Engineer: The target is UDP-N-acetylglucosamine pyrophosphorylase from Bacillota, possibly just one domain of it.

Target sequence: MDKRTDPIGIGDLFADIPELFLPLFDGAEYPWEILPRIKDLTARLAAGGIDGYTLLRPGVLVGRDVMIAATATIEGTAVIGHGTVLRPGAYLRGGVLIGSGCVIGNSTELKNCLIMDGAQVPHYNYVGDSVLGRKAHMGAGAVCSNLKSDGKNVVVRGTRNYETGLRKVGAFLGDGADIGCGCVLSPGTVVGCGTSVYPLTHLRGVIPPGCIVKRPDNIVKRK

Starting minibinder: SRAEEQDRNLMVILERVRTDPGFLLNQLLQIQRPGAEERIMEFYDLSRENVRELARFVRRLMQ

In silico complex, binder last:
Amino acid sequence: MDKRTDPIGIGDLFADIPELFLPLFDGAEYPWEILPRIKDLTARLAAGGIDGYTLLRPGVLVGRDVMIAATATIEGTAVIGHGTVLRPGAYLRGGVLIGSGCVIGNSTELKNCLIMDGAQVPHYNYVGDSVLGRKAHMGAGAVCSNLKSDGKNVVVRGTRNYETGLRKVGAFLGDGADIGCGCVLSPGTVVGCGTSVYPLTHLRGVIPPGCIVKRPDNIVKRK
Amino acid sequence: SRAEEQDRNLMVILERVRTDPGFLLNQLLQIQRPGAEERIMEFYDLSRENVRELARFVRRLMQ
């Protein structure tokens, strides 16, 4: 049978979702469906508390061994998993759910996003209205653009167009995706699990798993 | 010098604690755990004496 279904379902991108984040995915088929739910879950978790987490201030929970640089700023709500580090100049702008063992690096800005365990956004990244899978990595200066220049709702472009119904949608990086330095991911970009992208690449639409993206028009399967 | 930088880093942290009292609470409540002092020293670039001064300061705030 024809297998041209785009590999952009939640199970295609995220194999091992932490229990804490599972409520985001109830009834969801596609990853952008969780974006409107992030702020509410973050606020509920911070208000209700989590065993083993410390309330840093109203709206902000941090796990064991979380390290926050003196020049990092947290606005609004956040839940930050065990062992995650926020380096100098990191800037969290509300509705930020971060798993365990992550690196939120120098001058990286996060907003309305889910960063799953072990993911790294270590240098001057922007991640807004996005979901990063386990151990996803964004190279220095890579950006998840989240708003179309015409202000219209974001469309995810695969083998067909998927209407998200949302004006702000960044990127969805499957588990282990590795985005090269200086890449720009257009609104609604989906990168499949384990795919690597060369530096200074502009991407849009659906990128299959297990690939090397050398240029937007040159995508090769890993062996 | 490194020592002067470390003292300046302590001052930045103390000022942050004054304006955001929950800052560092997570780390400082756990400072007696194995390895915590060293992690704080490394992450914030503080001398061991800086970290002990900070811990004393925070304990006074908690009384």

Where is the site?

Analyst: It spans target strand residues T54 to L56 and V62, and loop residues R64 to A72 and V85 to R87. The binder starts with F23, F43 and Y44 against those loops, while its R16, Q27 and Y44 hydrogen-bond to their backbone. All structures and outcomes here are computed, so real binding may differ.

Engineer: What do the binder replacements F23L, Q30Y and F43Y do together?

Analyst: The candidate ranks lower and has no reliable placement. The original F23 and F43 both rest on target I68 and A69, while Q30 grazes R64 and D65. Altering either ring might disturb that fit, but no single replacement can be blamed.

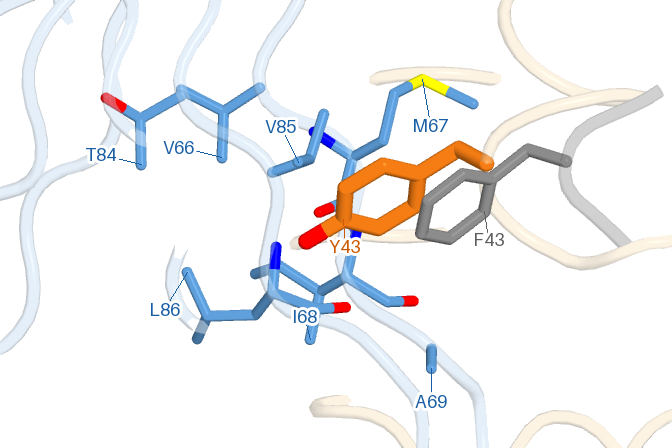
F43Y overlaid on the earlier pose near target M67 to A69 and V85, with the old side chain gray, the new orange and target residues blue. Dashes in these pictures mark polar contacts in a single prediction; the description keeps to bonds found in a majority of the models.

Engineer: And Y44V?

Analyst: Computed binding goes down sharply. Binder Y44 lies against target I68 and A69 and hydrogen-bonds to the I68 backbone. Valine is shorter and has no hydroxyl, so it probably does neither job.

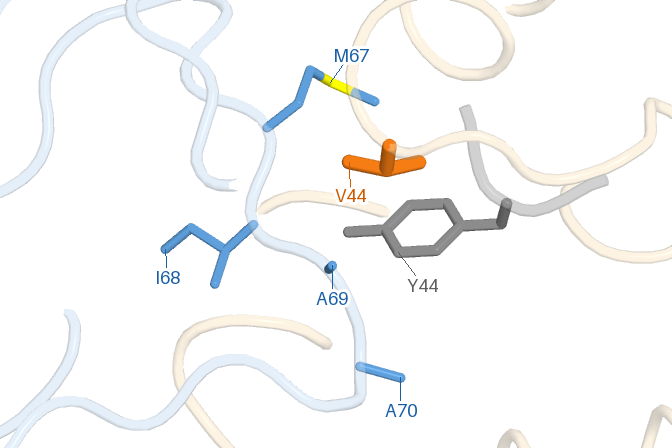
Y44V overlaid on the earlier pose beside target M67 to A70.

Engineer: How does F43L fare?

Analyst: It is predicted to weaken binding greatly, leaving the pose uncertain. Binder F43 covers target M67, I68, A69 and V85. Leucine stays nonpolar but may lack the ring's breadth.

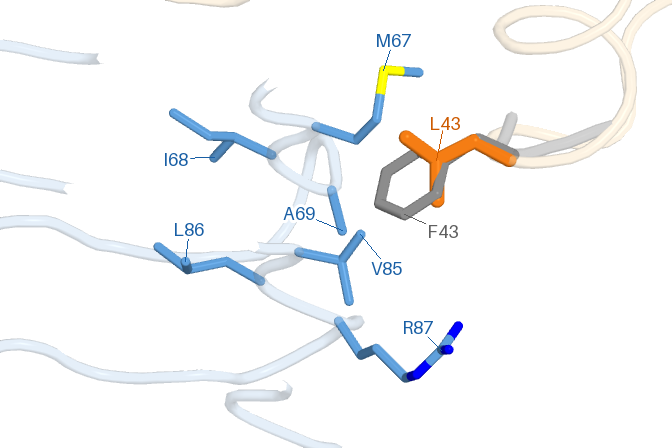
F43L overlaid on the earlier pose near target M67 to A69 and V85 to R87.

Engineer: What about F43Q?

Analyst: The predicted effect is strongly negative. Glutamine would put a polar amide on that nonpolar patch. Taken with leucine, this suggests the fit depends on phenylalanine's shape.

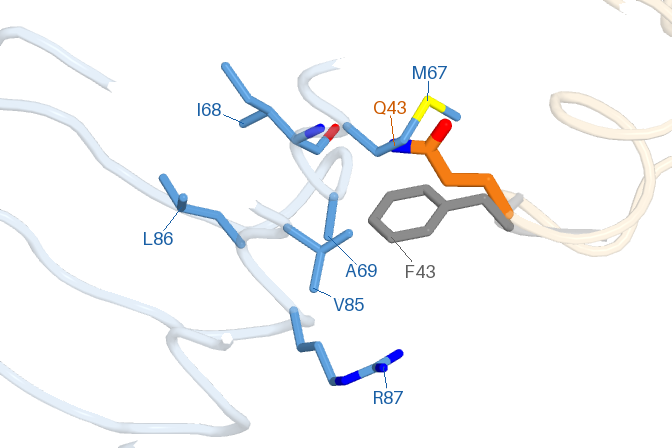
F43Q overlaid on the earlier pose near target M67 to A69 and V85 to R87.

Engineer: Suppose Q27L, Y44F and Q63A come together.

Analyst: That ranks far lower, with no dependable pose. Binder Q27 and Y44 hydrogen-bond to the target backbone at V66 and I68, which the new side chains cannot do. Binder Q63 has no lasting contact. Their individual effects are unresolved.

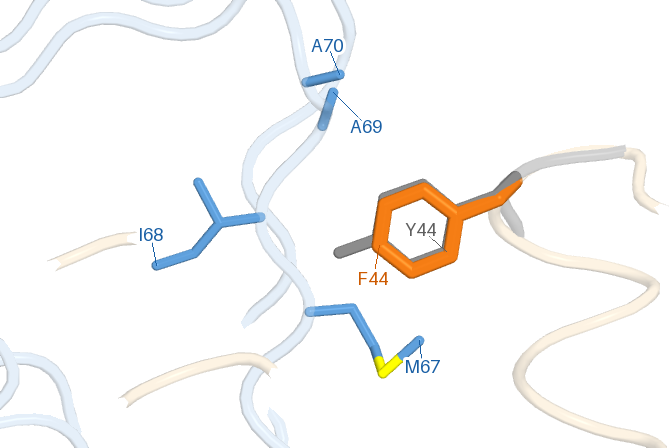
Y44F overlaid on the earlier pose beside target M67 to A70.

Engineer: What does R8A do?

Analyst: Computed binding goes up, and this becomes the baseline. Neither side chain holds a target contact, so the interface offers no explanation. Alanine favors helices and might steady the binder's first one.

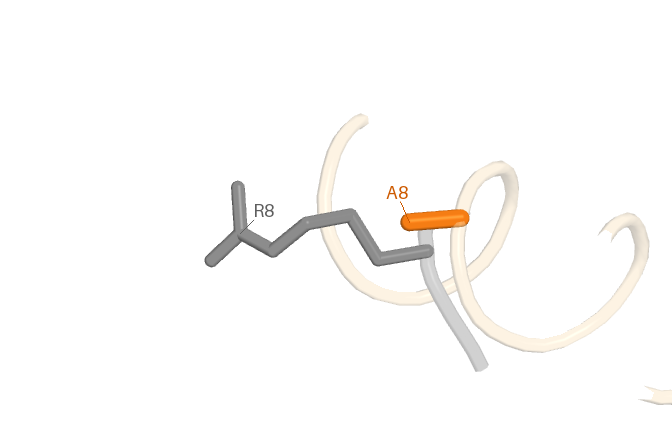
R8A, with no target residue near enough to draw.

Engineer: And Y44F by itself?

Analyst: It is expected to reduce affinity severely, and the placement becomes doubtful. The ring remains and only the hydroxyl goes, which points to the hydrogen bond with the target's I68 backbone as important.

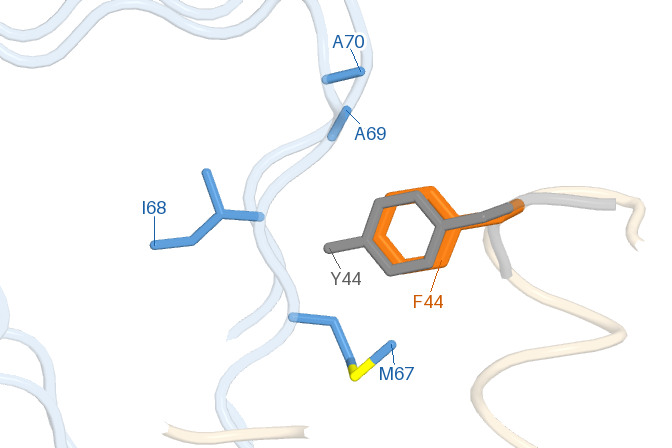
Y44F beside target M67 to A70.

Engineer: What happens with V12A?

Analyst: It is predicted to strengthen binding greatly and joins R8A in the baseline. Both side chains only brush target A70, but other contacts shift. Binder R16 adds a hydrogen bond to the A69 backbone and leans on A70, and binder L25 meets target L56. Binder N26 gives up packing on T54 and V62 and its bond to the G63 backbone. The smaller residue may let the binder settle differently.

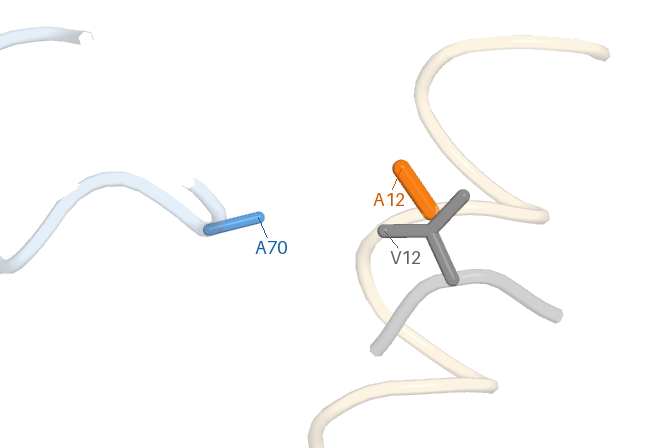
V12A beside target A70.

Engineer: How about A12Q, F23W and L25W?

Analyst: This candidate ranks much lower, without a trustworthy pose. In the baseline, A12 skims target A70, F23 rests on I68 and A70, and L25 on T54 and L56. Every replacement adds bulk, so crowding is plausible, though I cannot say where.

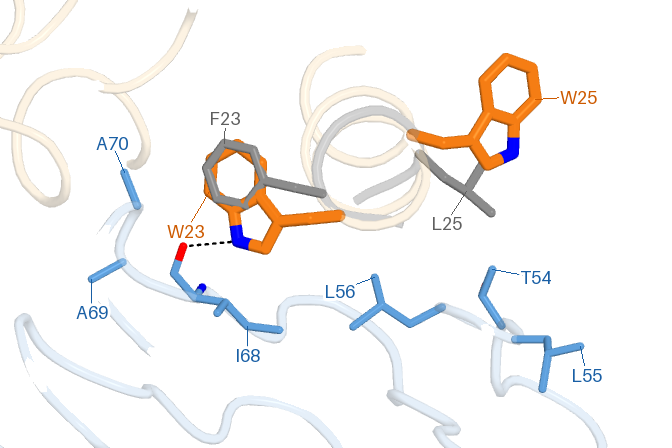
F23W and L25W near target T54 to L56 and I68 to A70.

Engineer: And R16Y, L25R and I40M?

Analyst: Computed binding falls steeply, and the pose is unresolved. The binder loses the arginine that bonds to the backbone of target A69, A70 and A72, and gains a charge where L25 meets T54 and L56. Either could hurt. Binder I40 only grazes target M67.

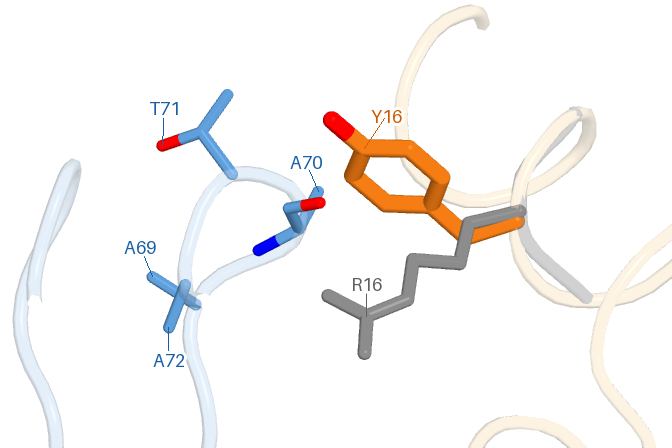
R16Y overlaid on the earlier pose beside target A69 to A72.

Engineer: What comes of V17A, F23Y and L28Y?

Analyst: The predicted effect is positive, and all three enter the baseline. Binder Y23 keeps the ring on target I68 and A70, extends to A69, and adds hydrogen bonds to the I68 and A70 backbone. Binder Y44 loses its contact with A69. Positions 17 and 28 have no steady target contact before or after. The new hydroxyl is a plausible cause, but it is not tested alone.

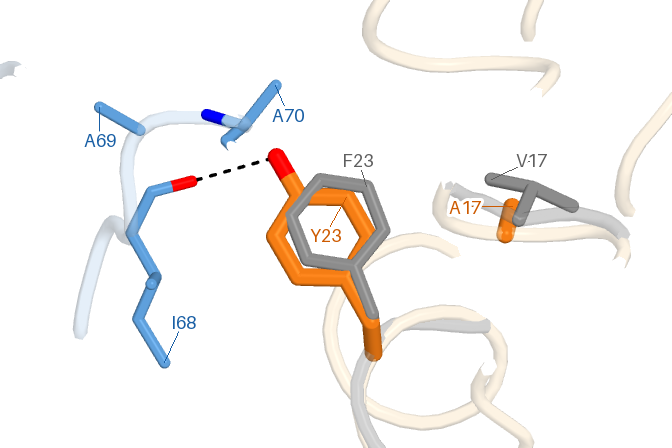
F23Y and V17A, with target I68 to A70.

Engineer: What about Q27K?

Analyst: It ranks far lower. In this baseline, binder Q27 only brushes target I68. Lysine hydrogen-bonds to that residue's backbone and binder N26 gains contact with it, while binder Y44 loses contact with M67. These shifts don't clearly explain the drop, but an added hydrogen bond evidently guarantees nothing.

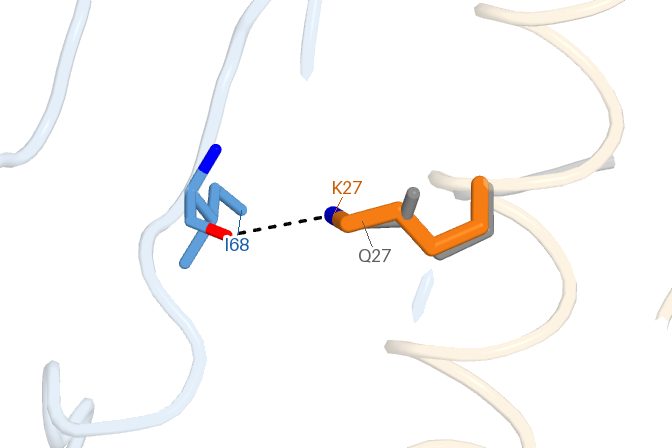
Q27K beside target I68.

Engineer: And L25S?

Analyst: Predicted affinity drops heavily. Binder L25 covers target T54 and L56, whereas small, polar serine holds no contact. Binder Y23 also loses packing on A69 and A70, and N26 on L56. A new salt bridge from binder D20 to target R57 does not compensate. Leucine probably anchors this side of the interface.

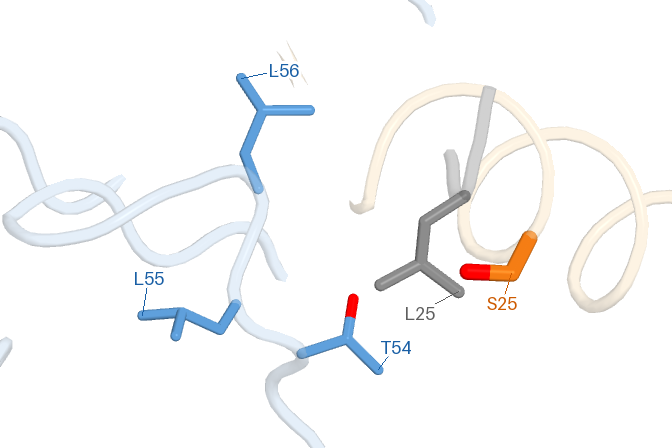
L25S beside target T54 to L56.

Engineer: How do R33T, R39K and F43W perform?

Analyst: They are expected to reduce affinity greatly, with no settled pose. Binder R33 and R39 form salt bridges with target D65, though R33 also sits near positively charged R64. Threonine drops the charge, lysine shortens the reach, and tryptophan may overfill F43's place on target M67, A69, V85 and R87. Any could contribute.

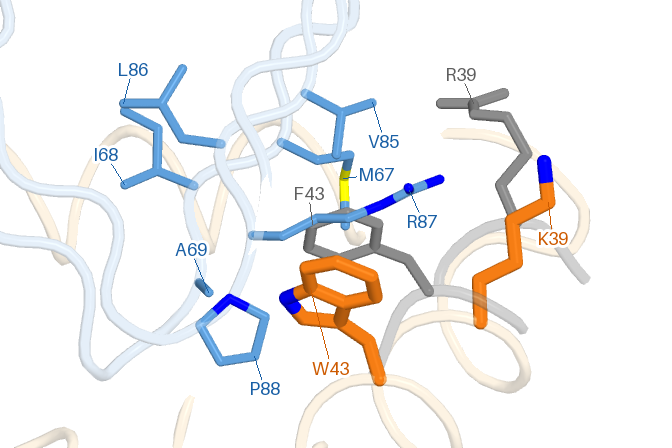
F43W and R39K, with target M67 to A69 and V85 to P88.

Engineer: What does Q30K do?

Analyst: The predicted effect is strongly negative, and the placement is unreliable. Binder Q30 only skims target V66 and M67, so its contacts explain little. Extra positive charge may be unwelcome in this region, but that is speculation.

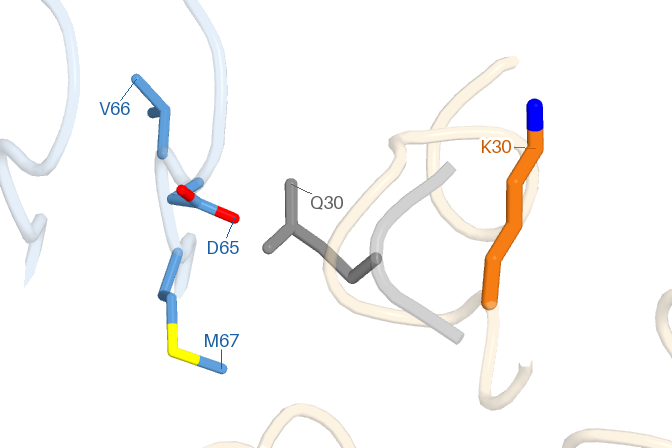
Q30K overlaid on the earlier pose beside target D65 to M67.

Engineer: And R16Q?

Analyst: Computed binding goes down a long way, leaving no clear pose. Binder R16 hydrogen-bonds to the backbone of target A70 and A72. Glutamine can donate hydrogen bonds too, so arginine's reach and charged tip probably matter.

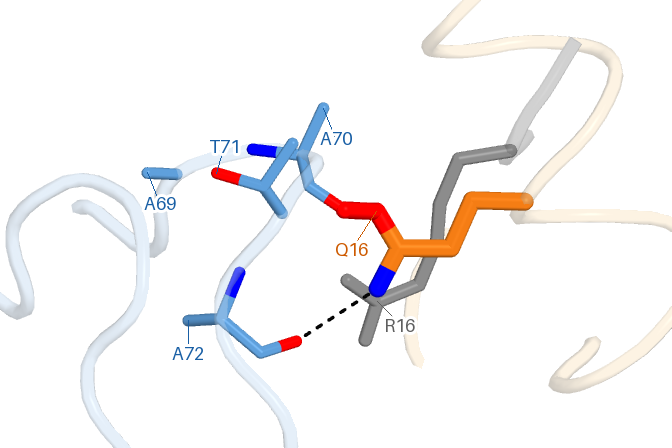
R16Q beside target A69 to A72.

Engineer: What about A12S, R16M and Y23V?

Analyst: The candidate ranks far lower and cannot be placed with certainty. Methionine and valine cannot make the side-chain hydrogen bonds that binder R16 and Y23 form along the target loop, and valine also lacks the ring. Serine adds polarity near target A70. The loss cannot be divided among them.

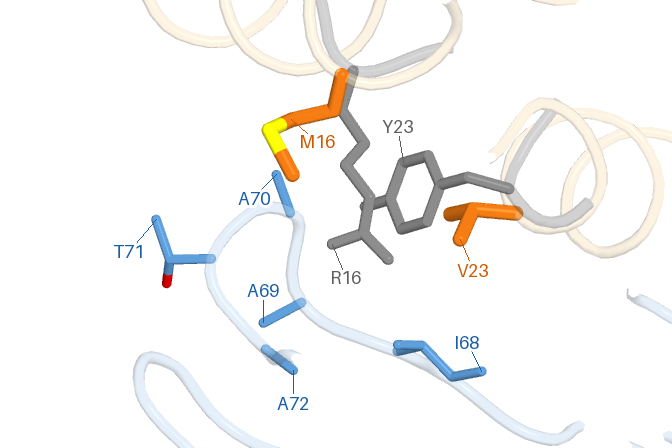
R16M and Y23V beside target I68 to A72.

Engineer: And G22K, Q30L and Y44W?

Analyst: They are predicted to weaken binding greatly, with the pose in doubt. Binder G22 lightly touches target L56, and Q30 skims V66 and M67. Tryptophan removes the Y44 hydroxyl near target I68, echoing Y44F, though the other replacements may contribute.

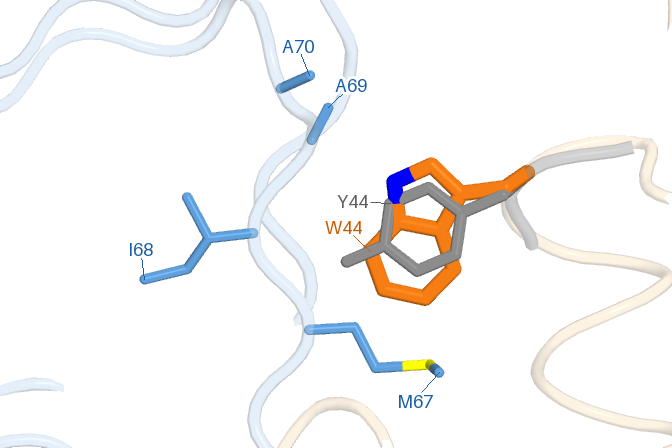
Y44W beside target M67 to A70.

Engineer: Which design is best overall?

Analyst: The one carrying R8A, V12A, V17A, F23Y and L28Y. It ranks far higher than the start, and its interface is predicted with confidence.

Its sequence: SRAEEQDANLMAILERARTDPGYLLNQYLQIQRPGAEERIMEFYDLSRENVRELARFVRRLMQ

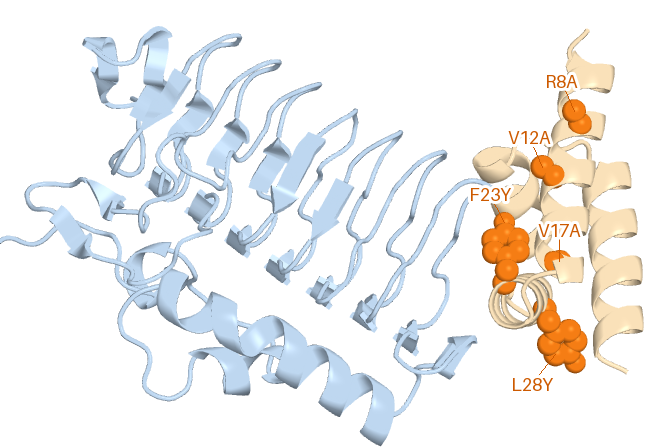
The final complex, with the target pale blue, the binder pale orange and side chains that differ from the start as orange spheres.

Engineer: So what does this target want from a binder?

Analyst: The predictions favor side chains that hydrogen-bond to the exposed backbone of its I68 to A72 loop: arginine at binder position 16 and tyrosines at 23 and 44, whose rings also pack against the target. They favor phenylalanine at 43, over target M67, A69, V85 and R87, and leucine at 25, over T54 and L56. Binder N26 and L29 add contacts on that strand, and R33 and R39 pair with target D65, though none of these is tested alone. Small alanine is favored at binder position 12, and also at 8, away from the interface.

They disfavor removing the Y44 hydroxyl, swapping F43 for leucine or glutamine, shortening R16, making position 25 small and polar, and placing lysine at 27 or 30.